# Tuning a nanobody against a sulfate transporter

Target, a Dactylosporangium sulfate transporter or possibly one domain of it: MISVDGELTVMNAAEQHERLLRALGDSPLEVGLAGVTELDTAGLQVLLLLSREAARRGVAVSFAGHSPAVLDVLELVGLSPSLEVDS

Starting nanobody: DVQLVESGGGLVQAGGSLGLSCAASGTISRIIKTGWYRQAPGKQREMVATSINGRDINYADSAKGRFTISRDNAKNTVYLQMNSLKPEDTAVYYCNYVLQISELYQKEYWGQGTQVTVSS

The nanobody's CDR3 loop lies against a hydrophobic patch on the target (L47, L48, F63 and L79) and along its A60–F63 stretch, while CDR1 and CDR2 meet the end of a target helix at A55–G58. Numbering is sequential along each chain, and all mutations are in the nanobody.

Structures and effects alike are computed, and none has been confirmed by experiment. Each step mutates the baseline, the best design so far, and is compared with it.

## 1. K33→F/L104→F/E108→Y

K33 in CDR1 rests on target G58. In CDR3, L104 nestles among target L47, L48 and F63, and E108 grazes target P28 and A60. Computed binding goes down sharply, and the mutations are dropped. The nanobody can no longer be placed reliably. Three new aromatic rings may crowd the interface, but their effects cannot be separated.

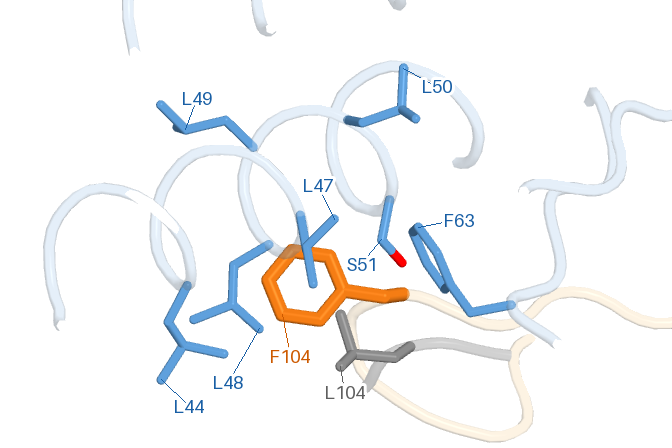
L104→F overlaid on the baseline pose, with the old side chain gray, the new one orange, and target residues including L47, L48 and F63 blue. Each close-up shows one of several predicted models, with close polar atoms joined by dashes; the text counts only contacts that most of the models share.

## 2. I32→P/N53→K/E103→R

I32 in CDR1 touches target A55, N53 in CDR2 brushes target A55 and R56, and E103 in CDR3 meets target L79 while its backbone hydrogen-bonds to target S51. The trio is predicted to be strongly deleterious and is discarded. No dependable complex emerges. Proline could distort CDR1, or the added positive charge could be unwelcome near the target's arginines.

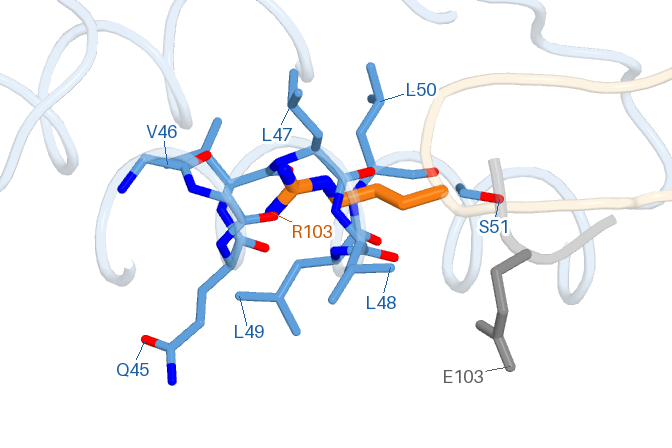
E103→R overlaid on the baseline pose beside target L44, L47, L48 and S51.

## 3. N53→L

N53, in light contact with target A55 and R56, now changes alone. Leucine is predicted to impair binding severely, so asparagine stays. The binding geometry becomes uncertain. Helix ends expose polar backbone groups, which a hydrophobic side chain may suit poorly.

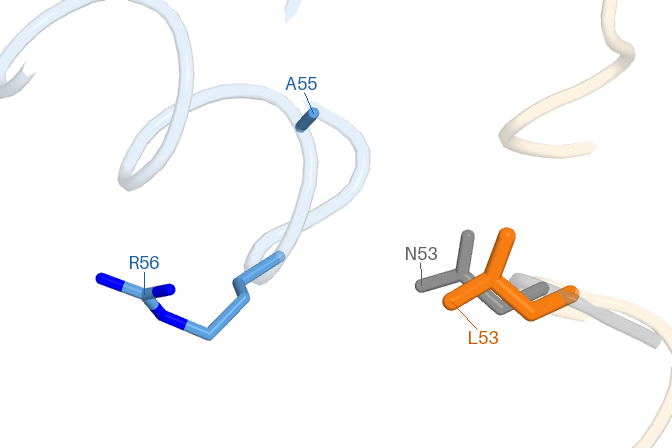
N53→L overlaid on the baseline pose near target A55 and R56.

## 4. D56→R

The nanobody's D56, in CDR2, has no consistent contact with the target. With its charge reversed, computed binding goes far down, and the baseline stands. The variant has no reliable placement, and the contacts do not explain the loss.

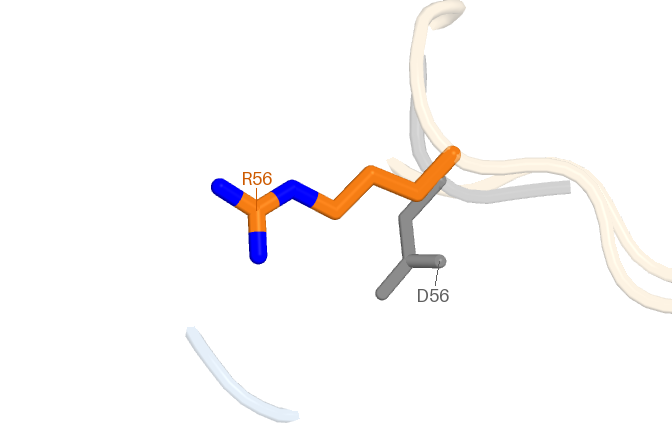
D56→R overlaid on the baseline pose, with no target residue close enough to draw.

## 5. Y105→W/Q106→E/K107→R

In CDR3, Y105 lies against target S62 and E84, and K107 skims target A60. Between them, Q106 touches that alanine and hydrogen-bonds to target S51 and V61. The combination is predicted to diminish binding greatly and is set aside. No trustworthy pose remains. One possible cause is that glutamate brings charge into the interface and cannot donate hydrogen bonds as glutamine's amide does.

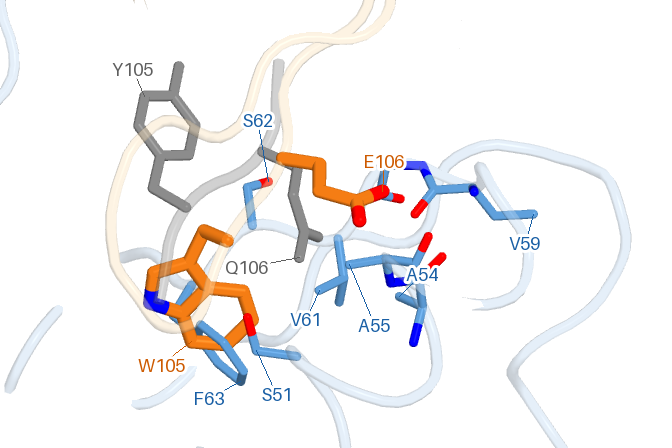
Y105→W/Q106→E overlaid on the baseline pose near target S51, A60, V61 and S62.

## 6. Q106→H

Q106 contacts target A60 and forms hydrogen bonds with target S51 and the V61 backbone. Histidine is predicted to boost binding greatly, and this design becomes the baseline.

H106 still hydrogen-bonds to both partners, and now also fits against target S51, A54, A55 and V61 as well as A60. Elsewhere, the nanobody's I32 gains contact with target G58. The flat imidazole ring probably fills the space between helix and strand better while retaining a hydrogen-bond donor.

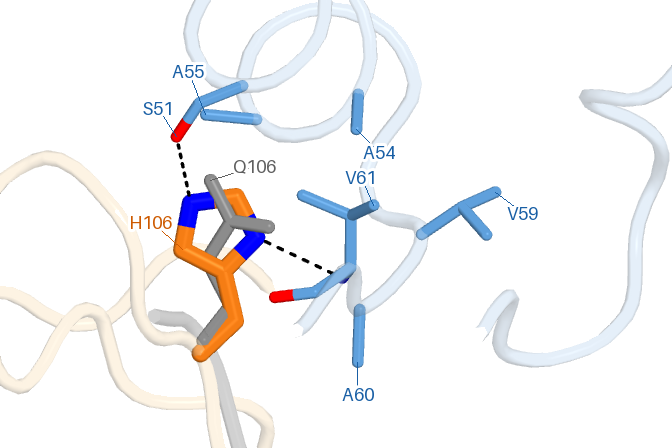
Q106→H among target S51, A54, A55, A60 and V61.

## 7. I52→V

I52 in CDR2 leans on target R57 and G58. Trimming it by one carbon is predicted to be neutral, and the baseline keeps isoleucine. Valine reaches only G58, suggesting that the R57 contact contributes little.

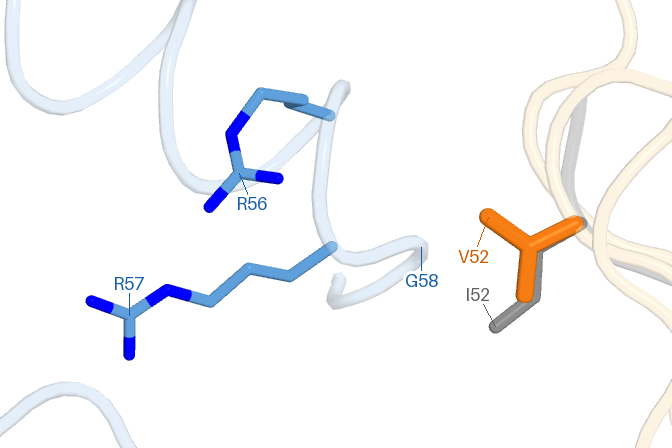
I52→V beside target R56, R57 and G58.

## 8. L104→R

L104 sits among target L47, L48 and F63, with its backbone hydrogen-bonded to target S82. Arginine is predicted to be highly deleterious and is not kept. The complex cannot be modelled with confidence, plausibly because a charged group would have to shed water to enter this oily patch.

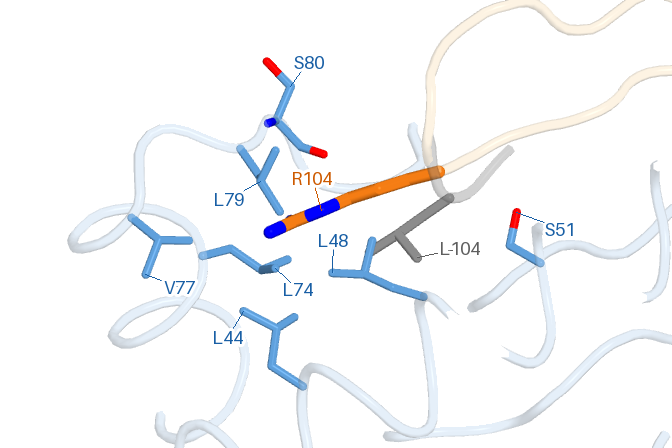
L104→R overlaid on the baseline pose near target L44, L48, L74 and L79.

## 9. R30→K/L104→E/K107→R

R30 in CDR1 grazes target A55, L104 occupies the hydrophobic patch, and K107 now has no lasting contact. Computed binding goes down steeply, leaving the baseline unchanged. There is no reliable pose to inspect. Two swaps are conservative, so charge at 104 is the natural suspect, although glutamate is not tested alone.

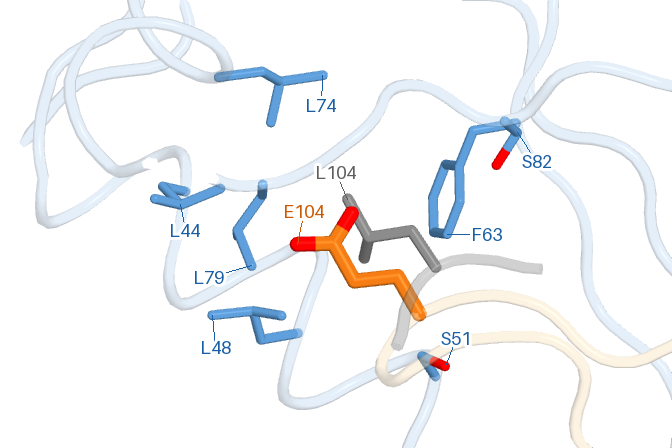
L104→E overlaid on the baseline pose near target L48, F63, L74 and L79.

## 10. I32→T/K33→T/E108→N

I32 touches target A55 and G58, K33 shares the G58 contact, and E108 just reaches target P28. These mutations are predicted to impair binding heavily and are dropped. The nanobody's placement is again uncertain. The shorter threonines might leave the helix end poorly covered, but the change at 108 could also contribute.

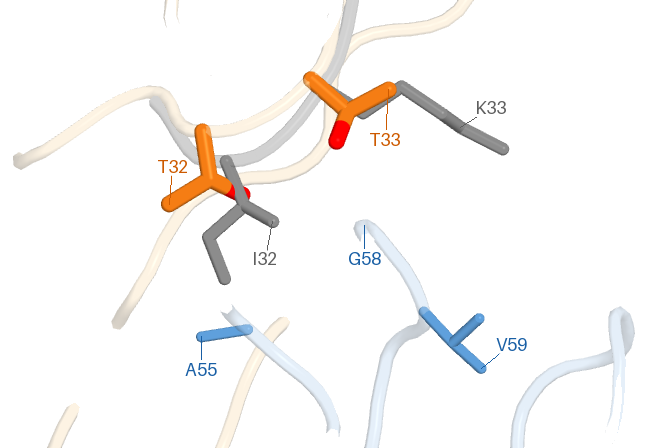
I32→T/K33→T overlaid on the baseline pose by target A55, G58 and V59.

## 11. D56→R

The nanobody's D56 still lacks a steady partner, but the baseline now carries H106. This time arginine is predicted to improve binding, and it is carried forward.

The new arginine hydrogen-bonds to the backbone of the target's own R56, despite their like charges. In CDR3, S102 gains contact with target L83 and hydrogen bonds to that residue's backbone and to target E84. Meanwhile, nanobody N53 loses a hydrogen bond to target R56, and Y105 leaves target S82. Only position 106 distinguishes this variant from step 4, so histidine may settle the nanobody in a pose where arginine is useful.

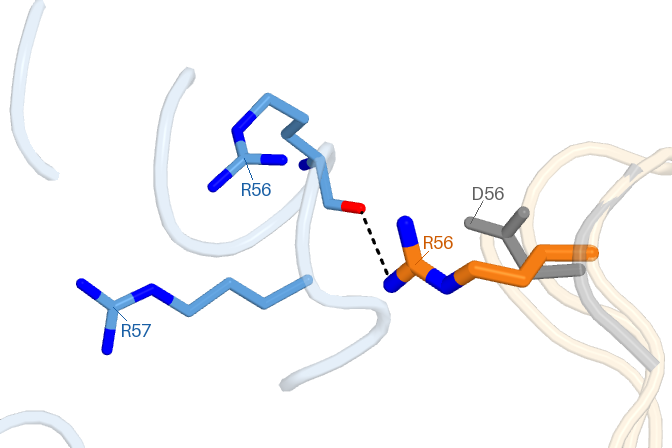
The nanobody's D56→R next to target R56 and R57.

## 12. R30→L/N53→G/H106→S

R30 brushes target A55, N53 hydrogen-bonds to that residue's backbone, and H106 bridges target S51 and V61. A large fall in computed binding follows, and the baseline holds. No clear binding mode survives. Serine is probably too short to replace the ring, and glycine may loosen CDR2, though neither effect is isolated.

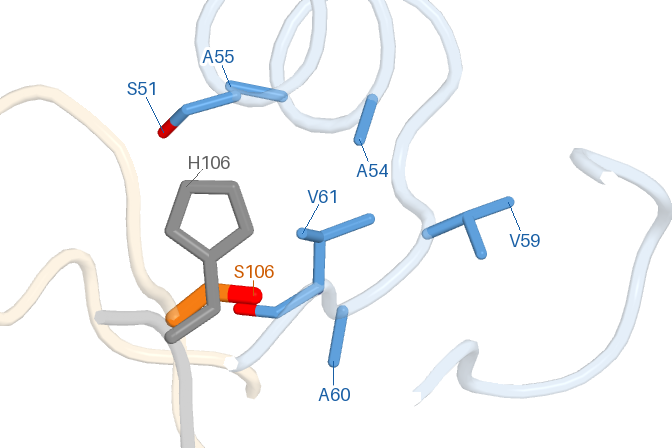
H106→S overlaid on the baseline pose among target S51, A54, A55 and V61.

## 13. K33→R

K33 lies against target G58. Arginine, which has the same charge, is predicted to diminish binding, so lysine stays. R33 keeps the contact and adds a hydrogen bond to the G58 backbone, but nanobody S102 loses its links to target L83 and E84. The local gain seems to cost more elsewhere.

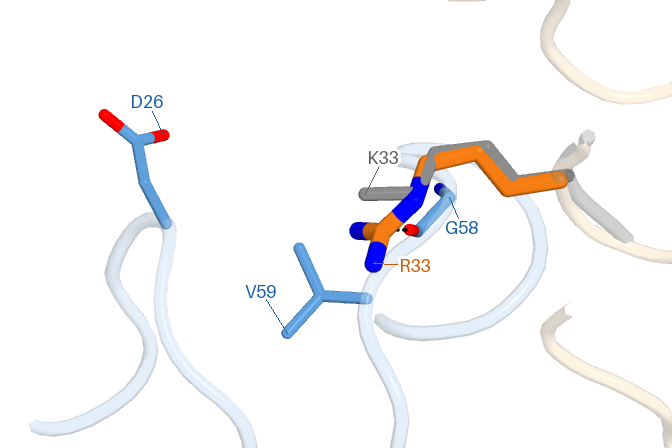
K33→R near target D26, G58 and V59.

## 14. E103→R

E103 rests on target L79, and its backbone hydrogen-bonds to target S51 and E84. Computed binding goes down, and glutamate is retained.

R103 keeps only the S51 bond. Nanobody K33 also loses target G58, and S102 loses target L83. New contacts from N53, L104 and Y105 to target R56, L74 and F63, respectively, apparently fail to compensate for this rearrangement.

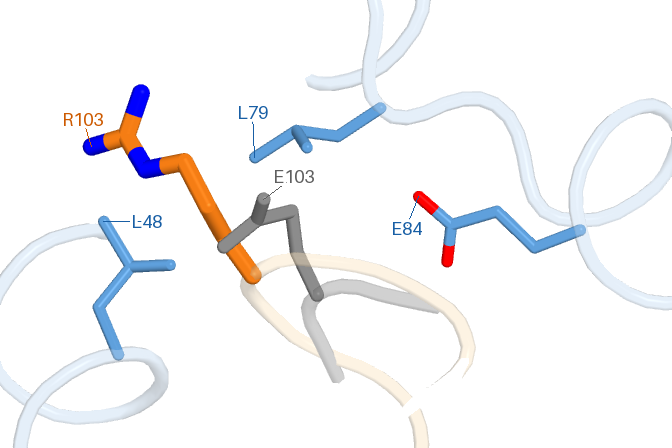
E103→R beside target L48, L79 and E84.

## 15. N53→D

N53 hydrogen-bonds to the backbone of target A55. Aspartate is predicted to be deleterious and is not adopted. D53 makes no stable contact, and nanobody S102 lets go of target L83 and E84. Like leucine in step 3, aspartate lacks a side-chain donor, which suggests that the amide matters here.

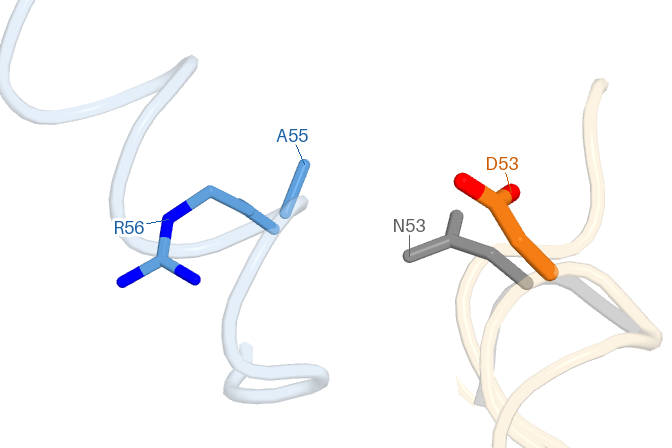
N53→D next to target A55 and R56.

## 16. T34→M/I52→V/Y105→R

T34 in CDR1 has no regular target contact, I52 touches target R57 and G58, and Y105 lies on target S62. Together the mutations are predicted to be beneficial, and all three enter the baseline.

R105 forms a salt bridge with target D86, V52 touches only target G58, and M34 finds no steady partner. The salt bridge is an appealing explanation, and valine was neutral earlier, but an indirect effect of methionine is also possible.

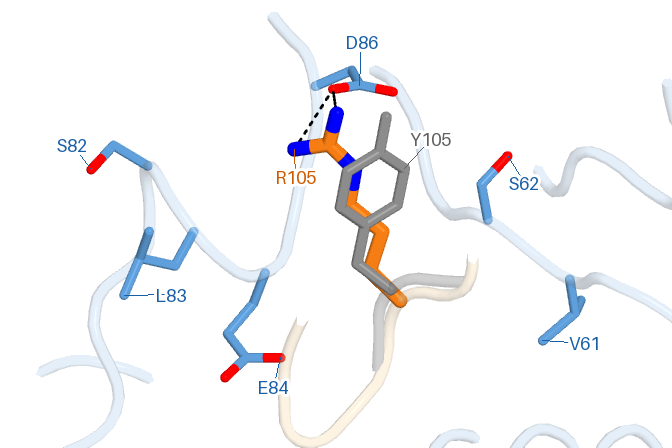
Y105→R near target S62, E84 and D86.

## 17. V52→P/S102→N/L104→P

V52 meets target G58, and S102 hydrogen-bonds to target L83 and E84. L104 fills the hydrophobic patch while its backbone bonds to target S51 and E84. The set is predicted to impair binding drastically and is discarded. No convincing complex is found. Proline restricts the backbone and removes its NH donor, which could disrupt either loop.

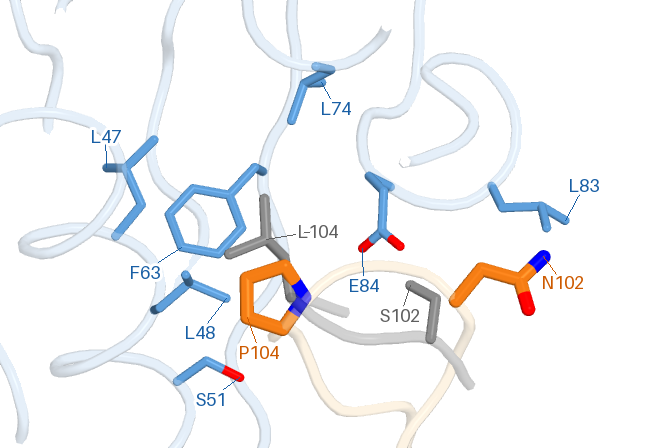
S102→N/L104→P overlaid on the baseline pose near target L48, F63, L83 and E84.

## 18. R105→V

R105 pairs with target D86. With valine, computed binding is essentially unchanged, and the baseline keeps arginine. V105 trades the salt bridge for contacts with target S62 and E84. Either these compensate or the bridge contributes little.

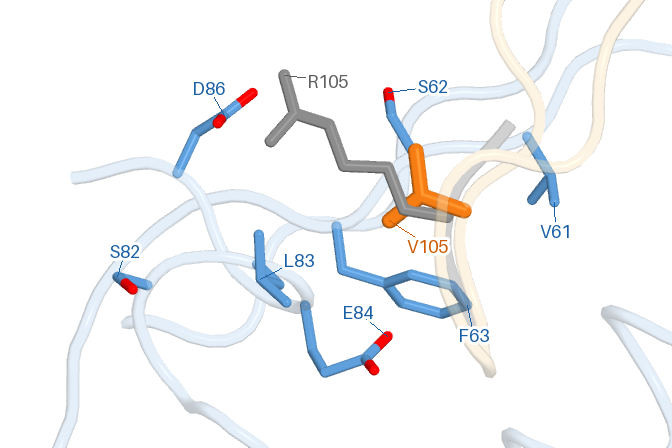
R105→V beside target S62, E84 and D86.

## What this target wants

The best design comes from step 16: DVQLVESGGGLVQAGGSLGLSCAASGTISRIIKMGWYRQAPGKQREMVATSVNGRRINYADSAKGRFTISRDNAKNTVYLQMNSLKPEDTAVYYCNYVLQISELRHKEYWGQGTQVTVSS

It carries T34→M/I52→V/D56→R/Y105→R/Q106→H, has a confidently modelled interface, and is predicted to bind far better than the starting nanobody.

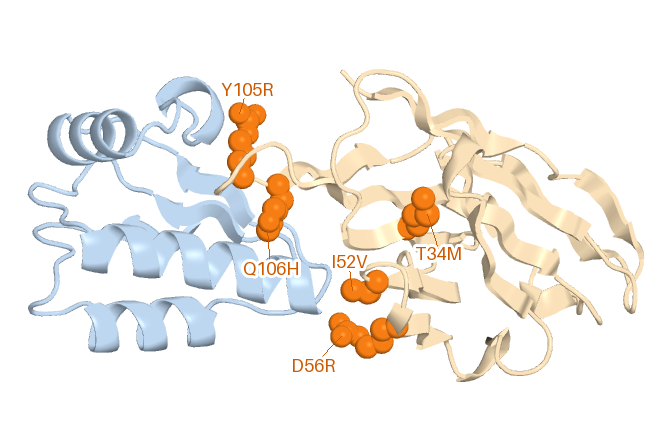
The final complex, with the target pale blue, the nanobody pale orange, and side chains that differ from the start as orange spheres.

The predictions favor an interface built around two CDR3 residues: leucine at 104 against target L47, L48 and F63, and histidine at 106, which combines close packing with hydrogen bonds to target S51 and V61. S102 and E103 support them along target L79, L83 and E84. Position 105 is more tolerant, accepting arginine or valine.

At the target's helix end, the favored arrangement has nanobody I32, K33 and either valine or isoleucine at 52 covering target G58, with asparagine at 53 hydrogen-bonding to the nearby backbone. Arginine at nanobody position 56 is predicted to help with H106 present and to hurt with Q106.

The predictions argue against charge at 104, loss of the amide at 53, and arginine at 33 or 103. Loop prolines and glutamate or serine at 106 also look risky, although they appear only alongside other mutations.